Engineer: The target is the OsmC protein: MSITKKASAHWEGDLKTGIGSISTETGVLREAPYGFKARFEGGRGTNPEELIGAAHAGCFSMAFSMILGEAGLKADSIDTNAEVTLDQVDGGFAITAVHLILKARIPGASQQQFDELSQKAKEGCPVSKVLNARISLEATLLG

The starting design is an 81-residue minibinder: DDDDKDEKAVMMAAMGMITIARIAILAKAEGASKEDIKALRKLMRKIFEHQASESKSKKNIKWLRKIYEEDDKIMEELINS

Co-folded model of the target and the binder:
């Protein structure tokens, strides 16, 4: 048995000033910049708030999956987006809010179960517990 | 019961820390700055400290601390590389 995994690279320019991107089939890298210039500059499009948002979305999804399991449910899919708000406070900057947007496909779940369990996940999520920010949830049970 | 709830909360915290460490590894590969990785490290530390302060089980805290210390070493290596 053989398994094939795919990846690609794109390059423009010369070695020292050129810009390349790398992509993997699984999406671990998605047009990820690489090359000499990319190595010595800050990350394209990354910042602490975006990464904290990714951590929040990931941790929430796993917390929700675990909470569903406790109720005898298993999601076919859980998709979570995080919108992180950064405001100036007391002469510095702080994350003041995170809005989570959940869409899930869960065979057998009632709307009432979904509403209760998703709120429980929002409150029980490890990131939610430690962020000094307002956390809100917009949850949609997909048919 | 309370012991079951503690184990589940500790497991969630561990999974959260593991996820953060994974994100840090992937972000570093994408050229994330030391500042970006430090922010993730701080978040991971807060998760550990919060759960350790809430847990009633010394056994569960010891297990969680081991995971935290292993992942924190990874964060330090990413920052210093």
């Amino acid at each position: 048995m053989s398994i094939t995994k795919k990846a690609s690279a794109h390059w423009e320019g010369d070695l020292k000033t050129g810009i390349g991107s790398i992509s993997t089939e699984t999406g671990v890298l998605r047009e990820a910049p690489y090359g000499f210039k990319a190595r010595f500059e800050g990350g394209r499009g990354t910042n602490p708030e975006e990464l904290i948002g990714a951590a929040h979305a990931g941790c929430f999804s796993m917390a929700f999956s675990m909470i569903l399991g406790e109720a005898g449910l298993k999601a076919d899919s859980i998709d979570t987006n995080a919108e992180v708000t950064l405001d100036q406070v007391d002469g510095g900057f702080a994350i003041t809010a995170v809005h989570l947007i959940l869409k899930a496909r869960i065979p057998g779940a009632s709307q009432q179960q979904f509403d209760e369990l998703s709120q429980k996940a929002k409150e029980g999520c490890p990131v939610s517990k430690v962020l000094n920010a307002r956390i809100s949830l917009e949850a949609t049970l997909l048919g | 019961d309370d012991d079951d709830k503690d184990e589940k909360a500790v497991m969630m915290a561990a999974m959260g820390m593991i996820t953060i460490a994974r994100i840090a590894i992937l972000a570093k590969a994408e050229g994330a700055s030391k500042e970006d990785i430090k922010a993730l490290r701080k978040l991971m530390r807060k998760i550990f400290e919060h759960q350790a302060s809430e847990s009633k089980s010394k056994k569960n805290i010891k297990w969680l601390r081991k995971i935290y210390e292993e992942d924190d070493k990874i964060m330090e290596e990413l920052i210093n590389s």

How does it sit on the target?

Analyst: It has no confidently predicted position. Every structure and binding outcome here comes from computation, not measurement. Mutations are in the binder, and each variant is compared with the parent, meaning the best design so far.

Engineer: I only have budget for variants that improve binding. Does I18K+I20V+K46R qualify? The first two sites are in helix 1 and the third in helix 2, none with reliable contacts.

Analyst: It qualifies; predicted binding goes up, and this becomes the parent. Arg46 lies against the target's Val130 and hydrogen-bonds to its backbone. Val20 grazes target Ala55, while Lys18 has no consistent partner. Arginine's long reach and hydrogen-bond donors may help, but the three mutations share the credit.

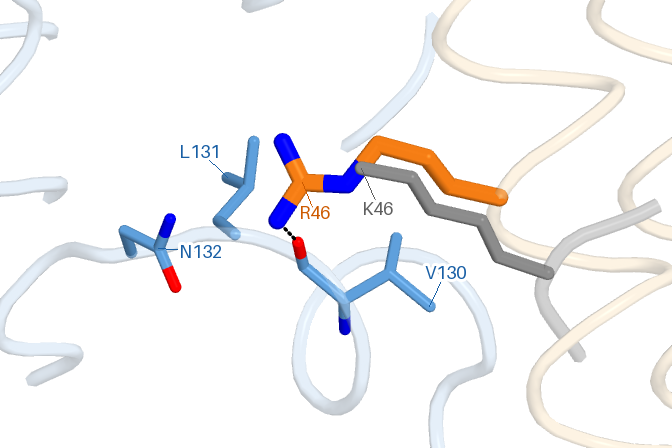
K46R near target Val130, Leu131 and Asn132, with the old side chain gray, the new one orange and target residues blue. In every panel, a dashed line is a polar contact in that particular model; a bond that most other predictions lack is treated as absent in the text.

Engineer: Ala39, in helix 2, lightly touches the target's Pro48 and Ile52. How would A39D fare against the parent?

Analyst: Likely far worse, with no dependable pose. A charged group is probably costly beside those nonpolar side chains, and space may be short too.

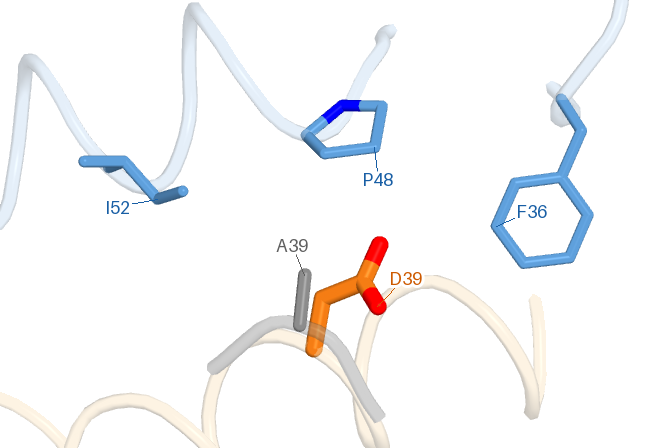
A39D near target Phe36, Pro48 and Ile52.

Engineer: Its neighbor Leu40 rests on the target's Leu51. Does L40V weaken or strengthen the grip?

Analyst: Neither; the predicted grip is essentially unchanged, so the parent stays. Valine still reaches Leu51, although the binder's Asp36 loses contact with that residue. A smaller hydrophobic side chain seems sufficient.

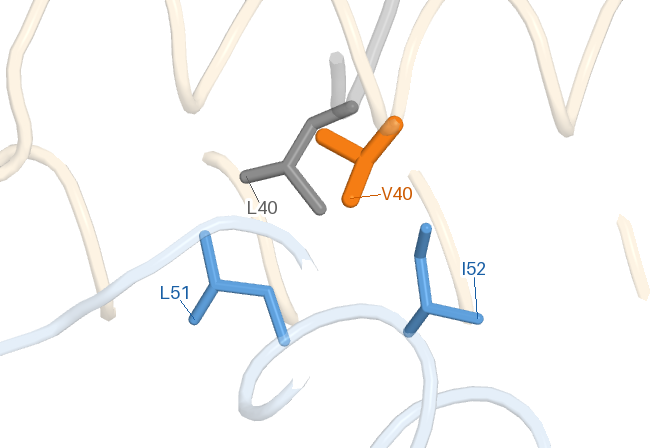
L40V near target Leu51 and Ile52.

Engineer: Arg46 packs against target Val130 and bonds to its backbone. Classify R46V as affinity-enhancing, affinity-reducing or neutral.

Analyst: Strongly affinity-reducing in the prediction, and the binder's placement becomes uncertain. Valine is short and its side chain cannot donate a hydrogen bond, which suggests that arginine's reach to the backbone matters.

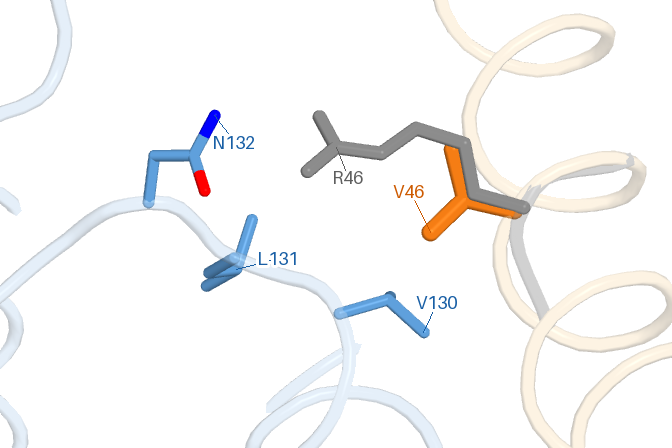
R46V overlaid on the parent's pose, near target Val130, Leu131 and Asn132.

Engineer: Arg22, in helix 1, lies against the target's Phe40. Is R22I an upgrade?

Analyst: No, it's a large predicted downgrade, without a confident pose. A hydrophobic residue might seem a natural partner for phenylalanine, but this position may prefer a long, flexible, positively charged side chain.

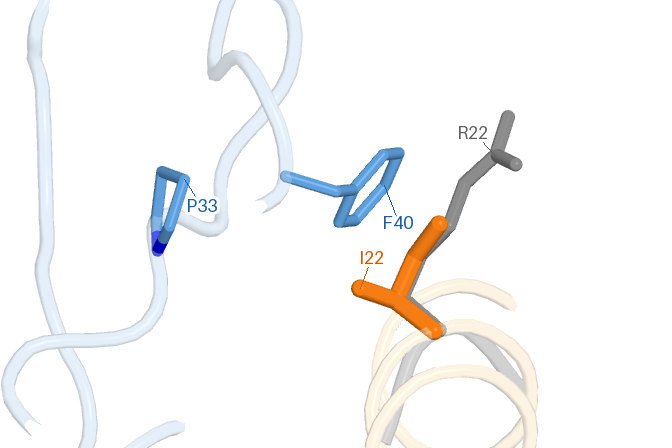
R22I overlaid on the parent's pose, near target Pro33 and Phe40.

Engineer: Asp36, in helix 2, hydrogen-bonds to the target's Thr46 and touches its Asn47, Pro48 and Leu51. Would D36N be worth keeping?

Analyst: No, predicted binding declines. Asparagine touches the same residues and hydrogen-bonds to the Thr46 backbone, so the contacts don't explain the drop.

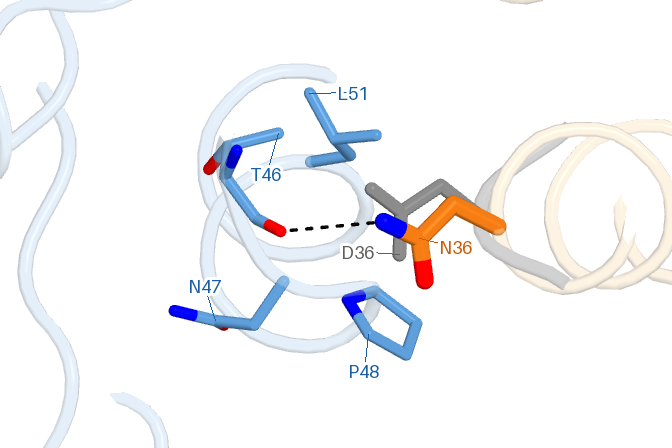
D36N near target Thr46, Asn47, Pro48 and Leu51.

Engineer: Does M11Y+G16M+I23Y+R46L earn a place in my budget? In helix 1, Met11 meets target Met66, Gly16 grazes target Cys59 and Pro126, and Ile23 sits on target Ile22, Ala54 and Ala55. Arg46 holds the target's Val130.

Analyst: It doesn't; predicted binding falls sharply and no clear pose remains. Three enlarged side chains could crowd the interface, and leucine gives up arginine's hydrogen bond. No single cause can be separated out.

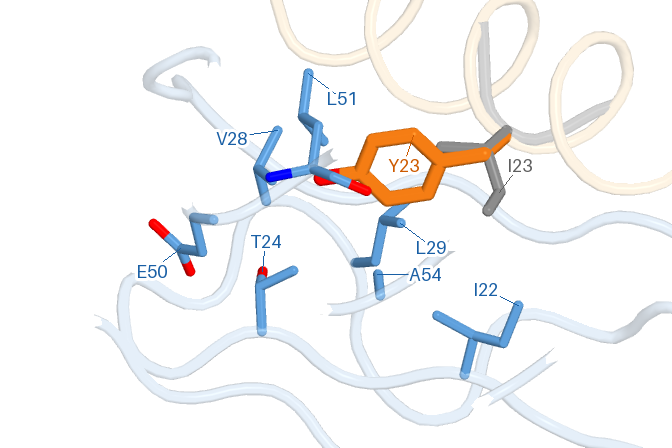
I23Y overlaid on the parent's pose, near target Ile22, Leu51 and Ala54.

Engineer: Back to Ala39 and its light contact with target Pro48 and Ile52. Were the binder to carry A39L, how would it fare?

Analyst: Likely much worse than the parent; the prediction cannot place it reliably. Since both charged aspartate and hydrophobic leucine do badly, limited room is the simplest inference.

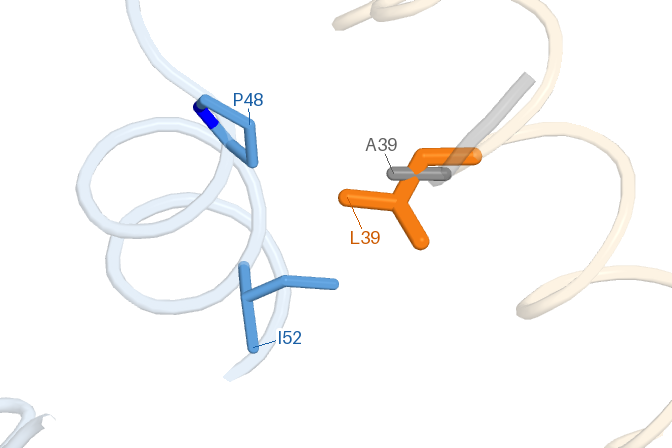
A39L near target Pro48 and Ile52.

Engineer: What does R22L+E30L+H50N do to the grip? Arg22 meets target Phe40. Glu30, late in helix 1, touches target Gly42 and Gly43, bonding to the latter's backbone. His50, in helix 2, rests on target Lys129 and Val130.

Analyst: It greatly weakens the predicted grip and leaves the pose unresolved. The variant removes two charges, a hydrogen-bonding side chain at position 30 and a ring at position 50. Any of these could contribute.

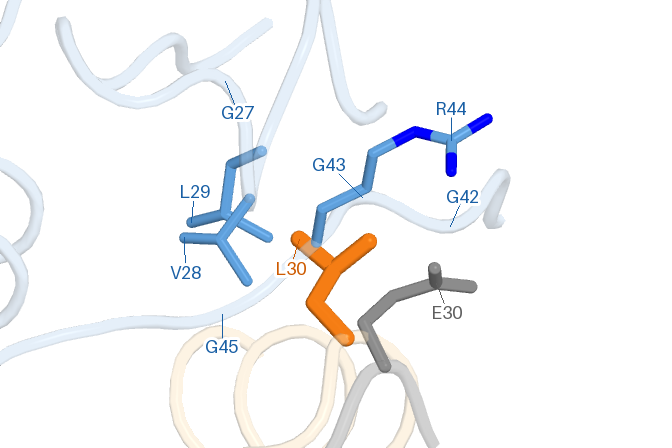
E30L overlaid on the parent's pose, near target Gly42, Gly43 and Arg44.

Engineer: How would you classify R22V+E35H? Arg22 leans on target Phe40, and Glu35, in helix 2, just brushes target Pro48.

Analyst: Predicted to be strongly affinity-reducing, with no trustworthy placement. It fits the earlier losses with hydrophobic residues at position 22, though His35 may share the blame.

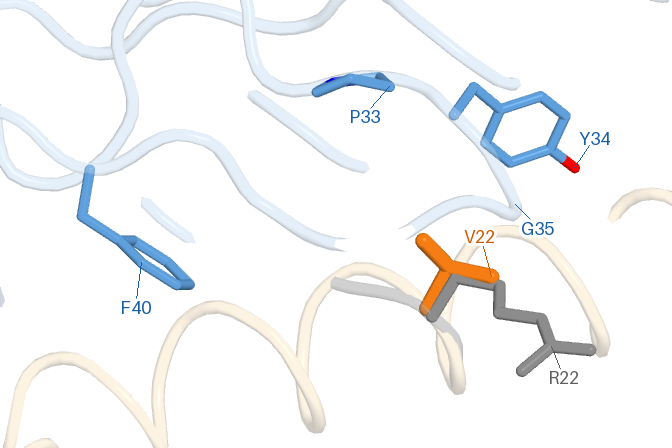
R22V near target Pro33, Tyr34 and Phe40.

Engineer: Is D36Y+Q51I an upgrade? Asp36 bonds to target Thr46 and fits against target Asn47, Pro48 and Leu51. Gln51, in helix 2, grazes target Lys129.

Analyst: No, it's a steep computed downgrade, and the pose is lost. Tyrosine may be too bulky for the space aspartate occupies, but its effect isn't isolated.

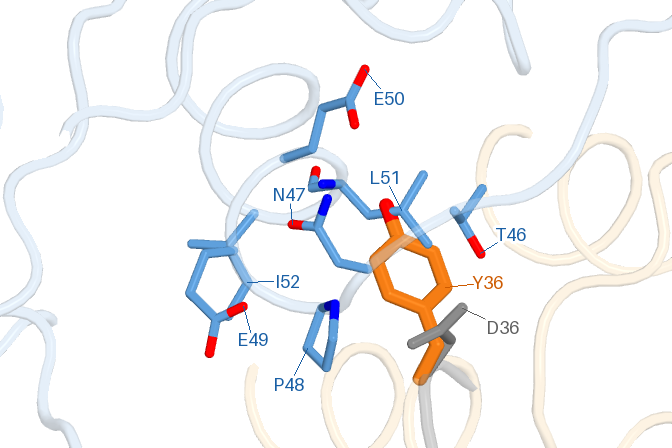
D36Y overlaid on the parent's pose, near target Thr46, Asn47, Pro48 and Leu51.

Engineer: Ile23 packs against the target's Ile22, Ala54 and Ala55. If I23T were adopted, would it be worth keeping?

Analyst: Yes, predicted binding improves, making this the parent. Threonine retains only the Ala55 contact. Elsewhere, the binder's Glu30 gains target Val28, and its Lys8 loses target Met66. A smaller, more polar residue may let helix 1 settle better, though no hydrogen bond from it appears.

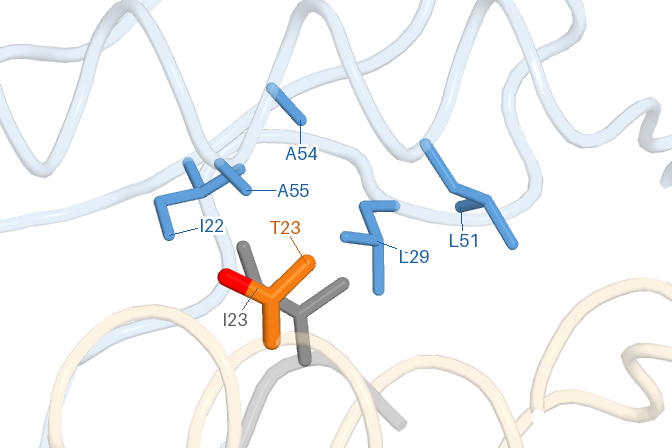
I23T near target Ile22, Ala54 and Ala55.

Engineer: Does M12F+M15I+G16L+A29Q, all in helix 1, make the budget? Met12 nestles among target Ala63, Met66, Ile67, Gly124 and Pro126. Met15 meets target Leu15 and Met62, Gly16 skims target Cys59, Met62 and Pro126, and Ala29 has no steady partner.

Analyst: It doesn't; predicted binding drops heavily, with no settled pose. Flexible methionines may fit this nonpolar patch better than a ring or a branched side chain, and leucine may not fit in glycine's place. The effects can't be untangled.

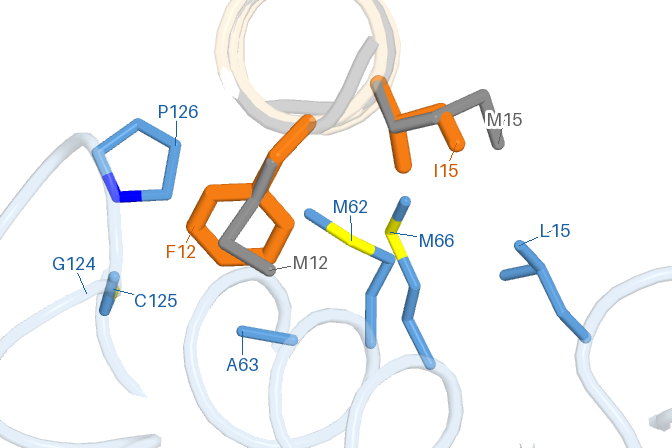
M12F and M15I overlaid on the parent's pose, near target Met62, Ala63, Met66 and Pro126.

Engineer: How would D36A+L40V+E49D+H50Y fare, all in helix 2? Asp36 bonds to target Thr46 and touches target Asn47 and Leu51. Leu40 meets target Leu51 and Ile52, Glu49 has no regular contact, and His50 lies on target Lys129 and Val130.

Analyst: Likely better, so it becomes the parent. Ala36 packs against target Thr46, Pro48 and Leu51 without the hydrogen bond, which is apparently dispensable in this combination. Val40 keeps Leu51, which the binder's Thr23 now reaches too. Tyr50 keeps histidine's partners, and Asp49 has none. L40V alone was neutral in an earlier parent, so the compact alanine or the larger ring may be helping, but neither is tested alone.

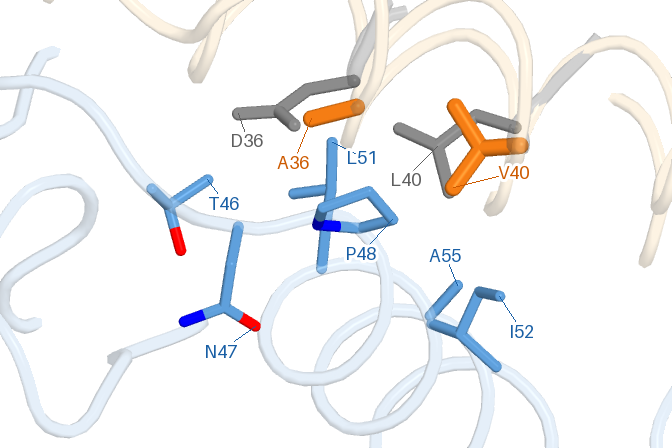
D36A and L40V near target Thr46, Pro48, Leu51 and Ile52.

Engineer: Ala27, in helix 1, sits against the target's Leu51. Does A27Y tighten or loosen the grip?

Analyst: It loosens the predicted grip greatly, and the binder has no confident position. Where a methyl group already touches the target, tyrosine probably pushes the surfaces apart.

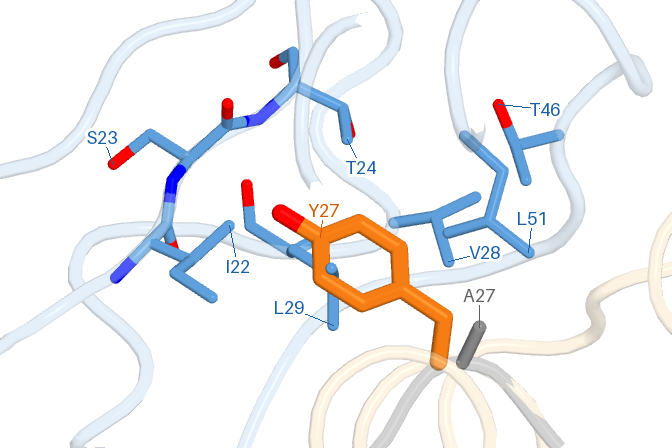
A27Y overlaid on the parent's pose, near target Val28, Leu29, Thr46 and Leu51.

Engineer: Leu26, just before it, makes glancing contact with target Leu29, Ala32 and Pro33. Is L26I affinity-enhancing, affinity-reducing or neutral?

Analyst: Affinity-enhancing in the prediction, and it is carried forward. Isoleucine packs against target Phe36, while the binder's Thr23 regains target Ala54. Size is unchanged, so branching nearer the backbone probably suits this surface better.

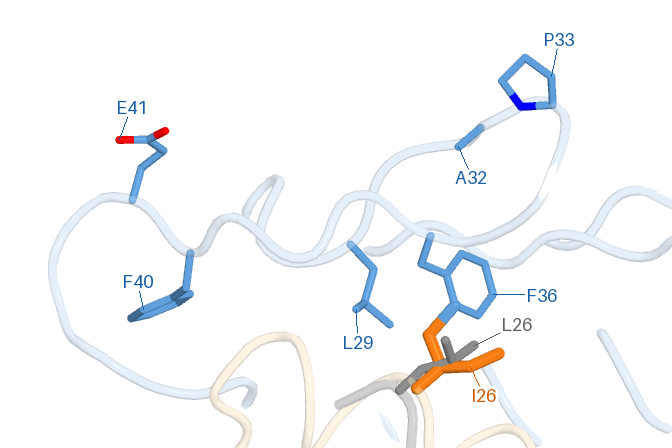
L26I near target Leu29, Ala32, Pro33 and Phe36.

Engineer: Is R22K+I26V an upgrade? Arg22 by now has no steady target contact, and Ile26 rests on target Phe36.

Analyst: Yes, it's a predicted upgrade and the new parent. The pose shifts, with Lys22 brushing target Ile22 and Tyr34, and Val26 brushing target Phe40. Such light contacts don't explain the gain, which may come from the repositioning. Lysine does preserve the positive charge that the hydrophobic replacements removed.

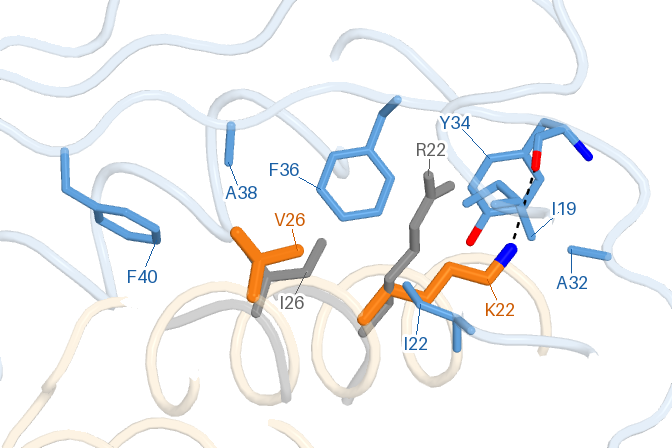
R22K and I26V near target Ile22, Tyr34, Phe36 and Phe40.

Engineer: Would T23V+A32T+S33T+A36W be worth adopting? Thr23 meets target Leu51, Ala54 and Ala55, and Ala36 also meets Leu51. In the loop between the helices, Ala32 grazes target Thr46, while Ser33 bonds to that residue's backbone and touches target Gly45.

Analyst: No, predicted binding declines steeply and the pose becomes unreliable. Tryptophan at position 36 is a plausible culprit, echoing the tyrosine variant. Added branching in the loop or the lost hydroxyl at position 23 could also matter.

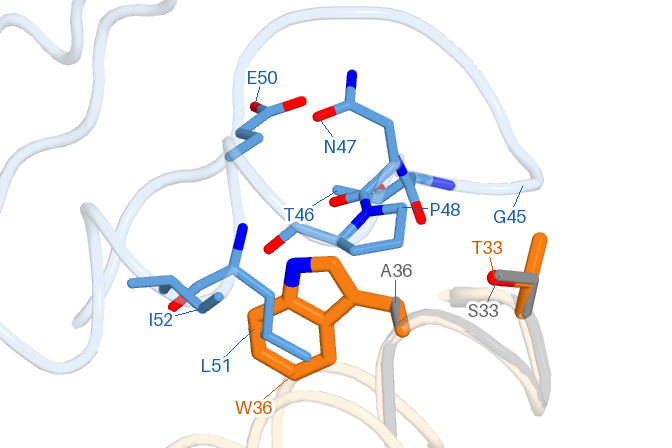
A36W and S33T overlaid on the parent's pose, near target Gly45, Thr46, Pro48 and Leu51.

Engineer: Does M12R+M15I+T23M+E30V qualify for the budget? Met12 contacts target Met62, Ala63, Met66, Ile67 and Pro126, and Met15 contacts target Tyr34, Met62 and Met66. Thr23 sits on target Leu51, Ala54 and Ala55, and Glu30 skims target Phe40.

Analyst: It doesn't; predicted binding goes far down, with no confident pose. Arginine would put a charge into a nonpolar patch, and methionine would add bulk where shrinking helped. Both are plausible causes, but neither is isolated.

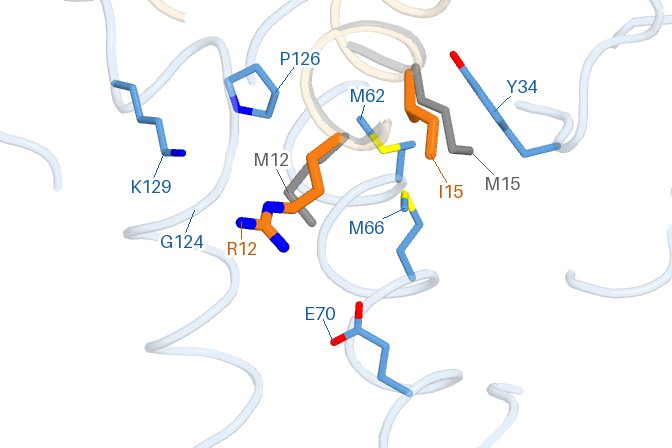
M12R and M15I overlaid on the parent's pose, near target Tyr34, Met62, Met66 and Pro126.

Engineer: Which design comes out best overall?

Analyst: The one carrying I18K+I20V+R22K+I23T+L26V+D36A+L40V+K46R+E49D+H50Y relative to the start. It is predicted to bind far better, with a confidently modelled interface.

Its sequence is: DDDDKDEKAVMMAAMGMKTVAKTAIVAKAEGASKEAIKAVRKLMRRIFDYQASESKSKKNIKWLRKIYEEDDKIMEELINS

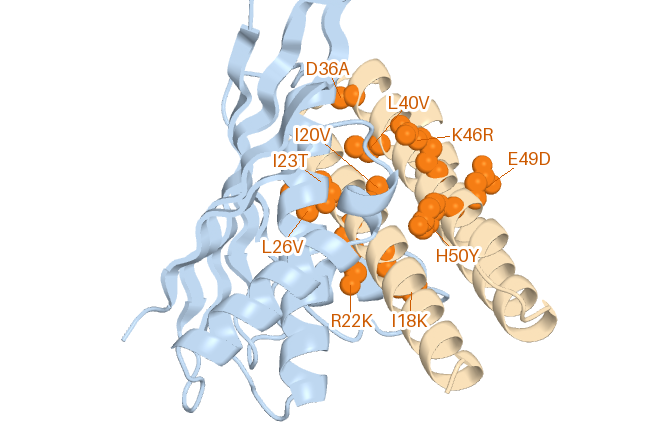
The final complex, with the target pale blue, the binder pale orange and side chains that differ from the start as orange spheres.

Engineer: What does this target want from a binder?

Analyst: The predictions favor two helices presenting a closely fitted, largely nonpolar face. In helix 1, flexible Met12 and Met15 cover the patch around target Met62 and Met66. Thr19 meets target Tyr34, Gly58 and Cys59, and compact Thr23 meets target Leu51, Ala54 and Ala55. Small side chains, the binder's Ala27, Ala36, Ala39 and Val40, suit the surface around target Pro48, Leu51 and Ile52. Further along helix 2, hydrophobic Leu43 and Ile47 pack on target Val127 and Pro126 respectively, and Tyr50's ring lies on target Lys129 and Val130.

Hydrogen bonds go to the target's backbone: from the binder's Gly31 backbone to Gly45, from Ser33 to Thr46, and from Arg46 to Val130. The predictions also favor a positive, flexible residue at binder position 22 and a modest branched one at 26.

They argue against enlarging Ala27 or Ala39, and against short hydrophobic replacements at 22 or 46. Bulk at 16, 23 or 36 and replacing Met12 or Met15 also look unfavorable, though that evidence comes only from combined mutations.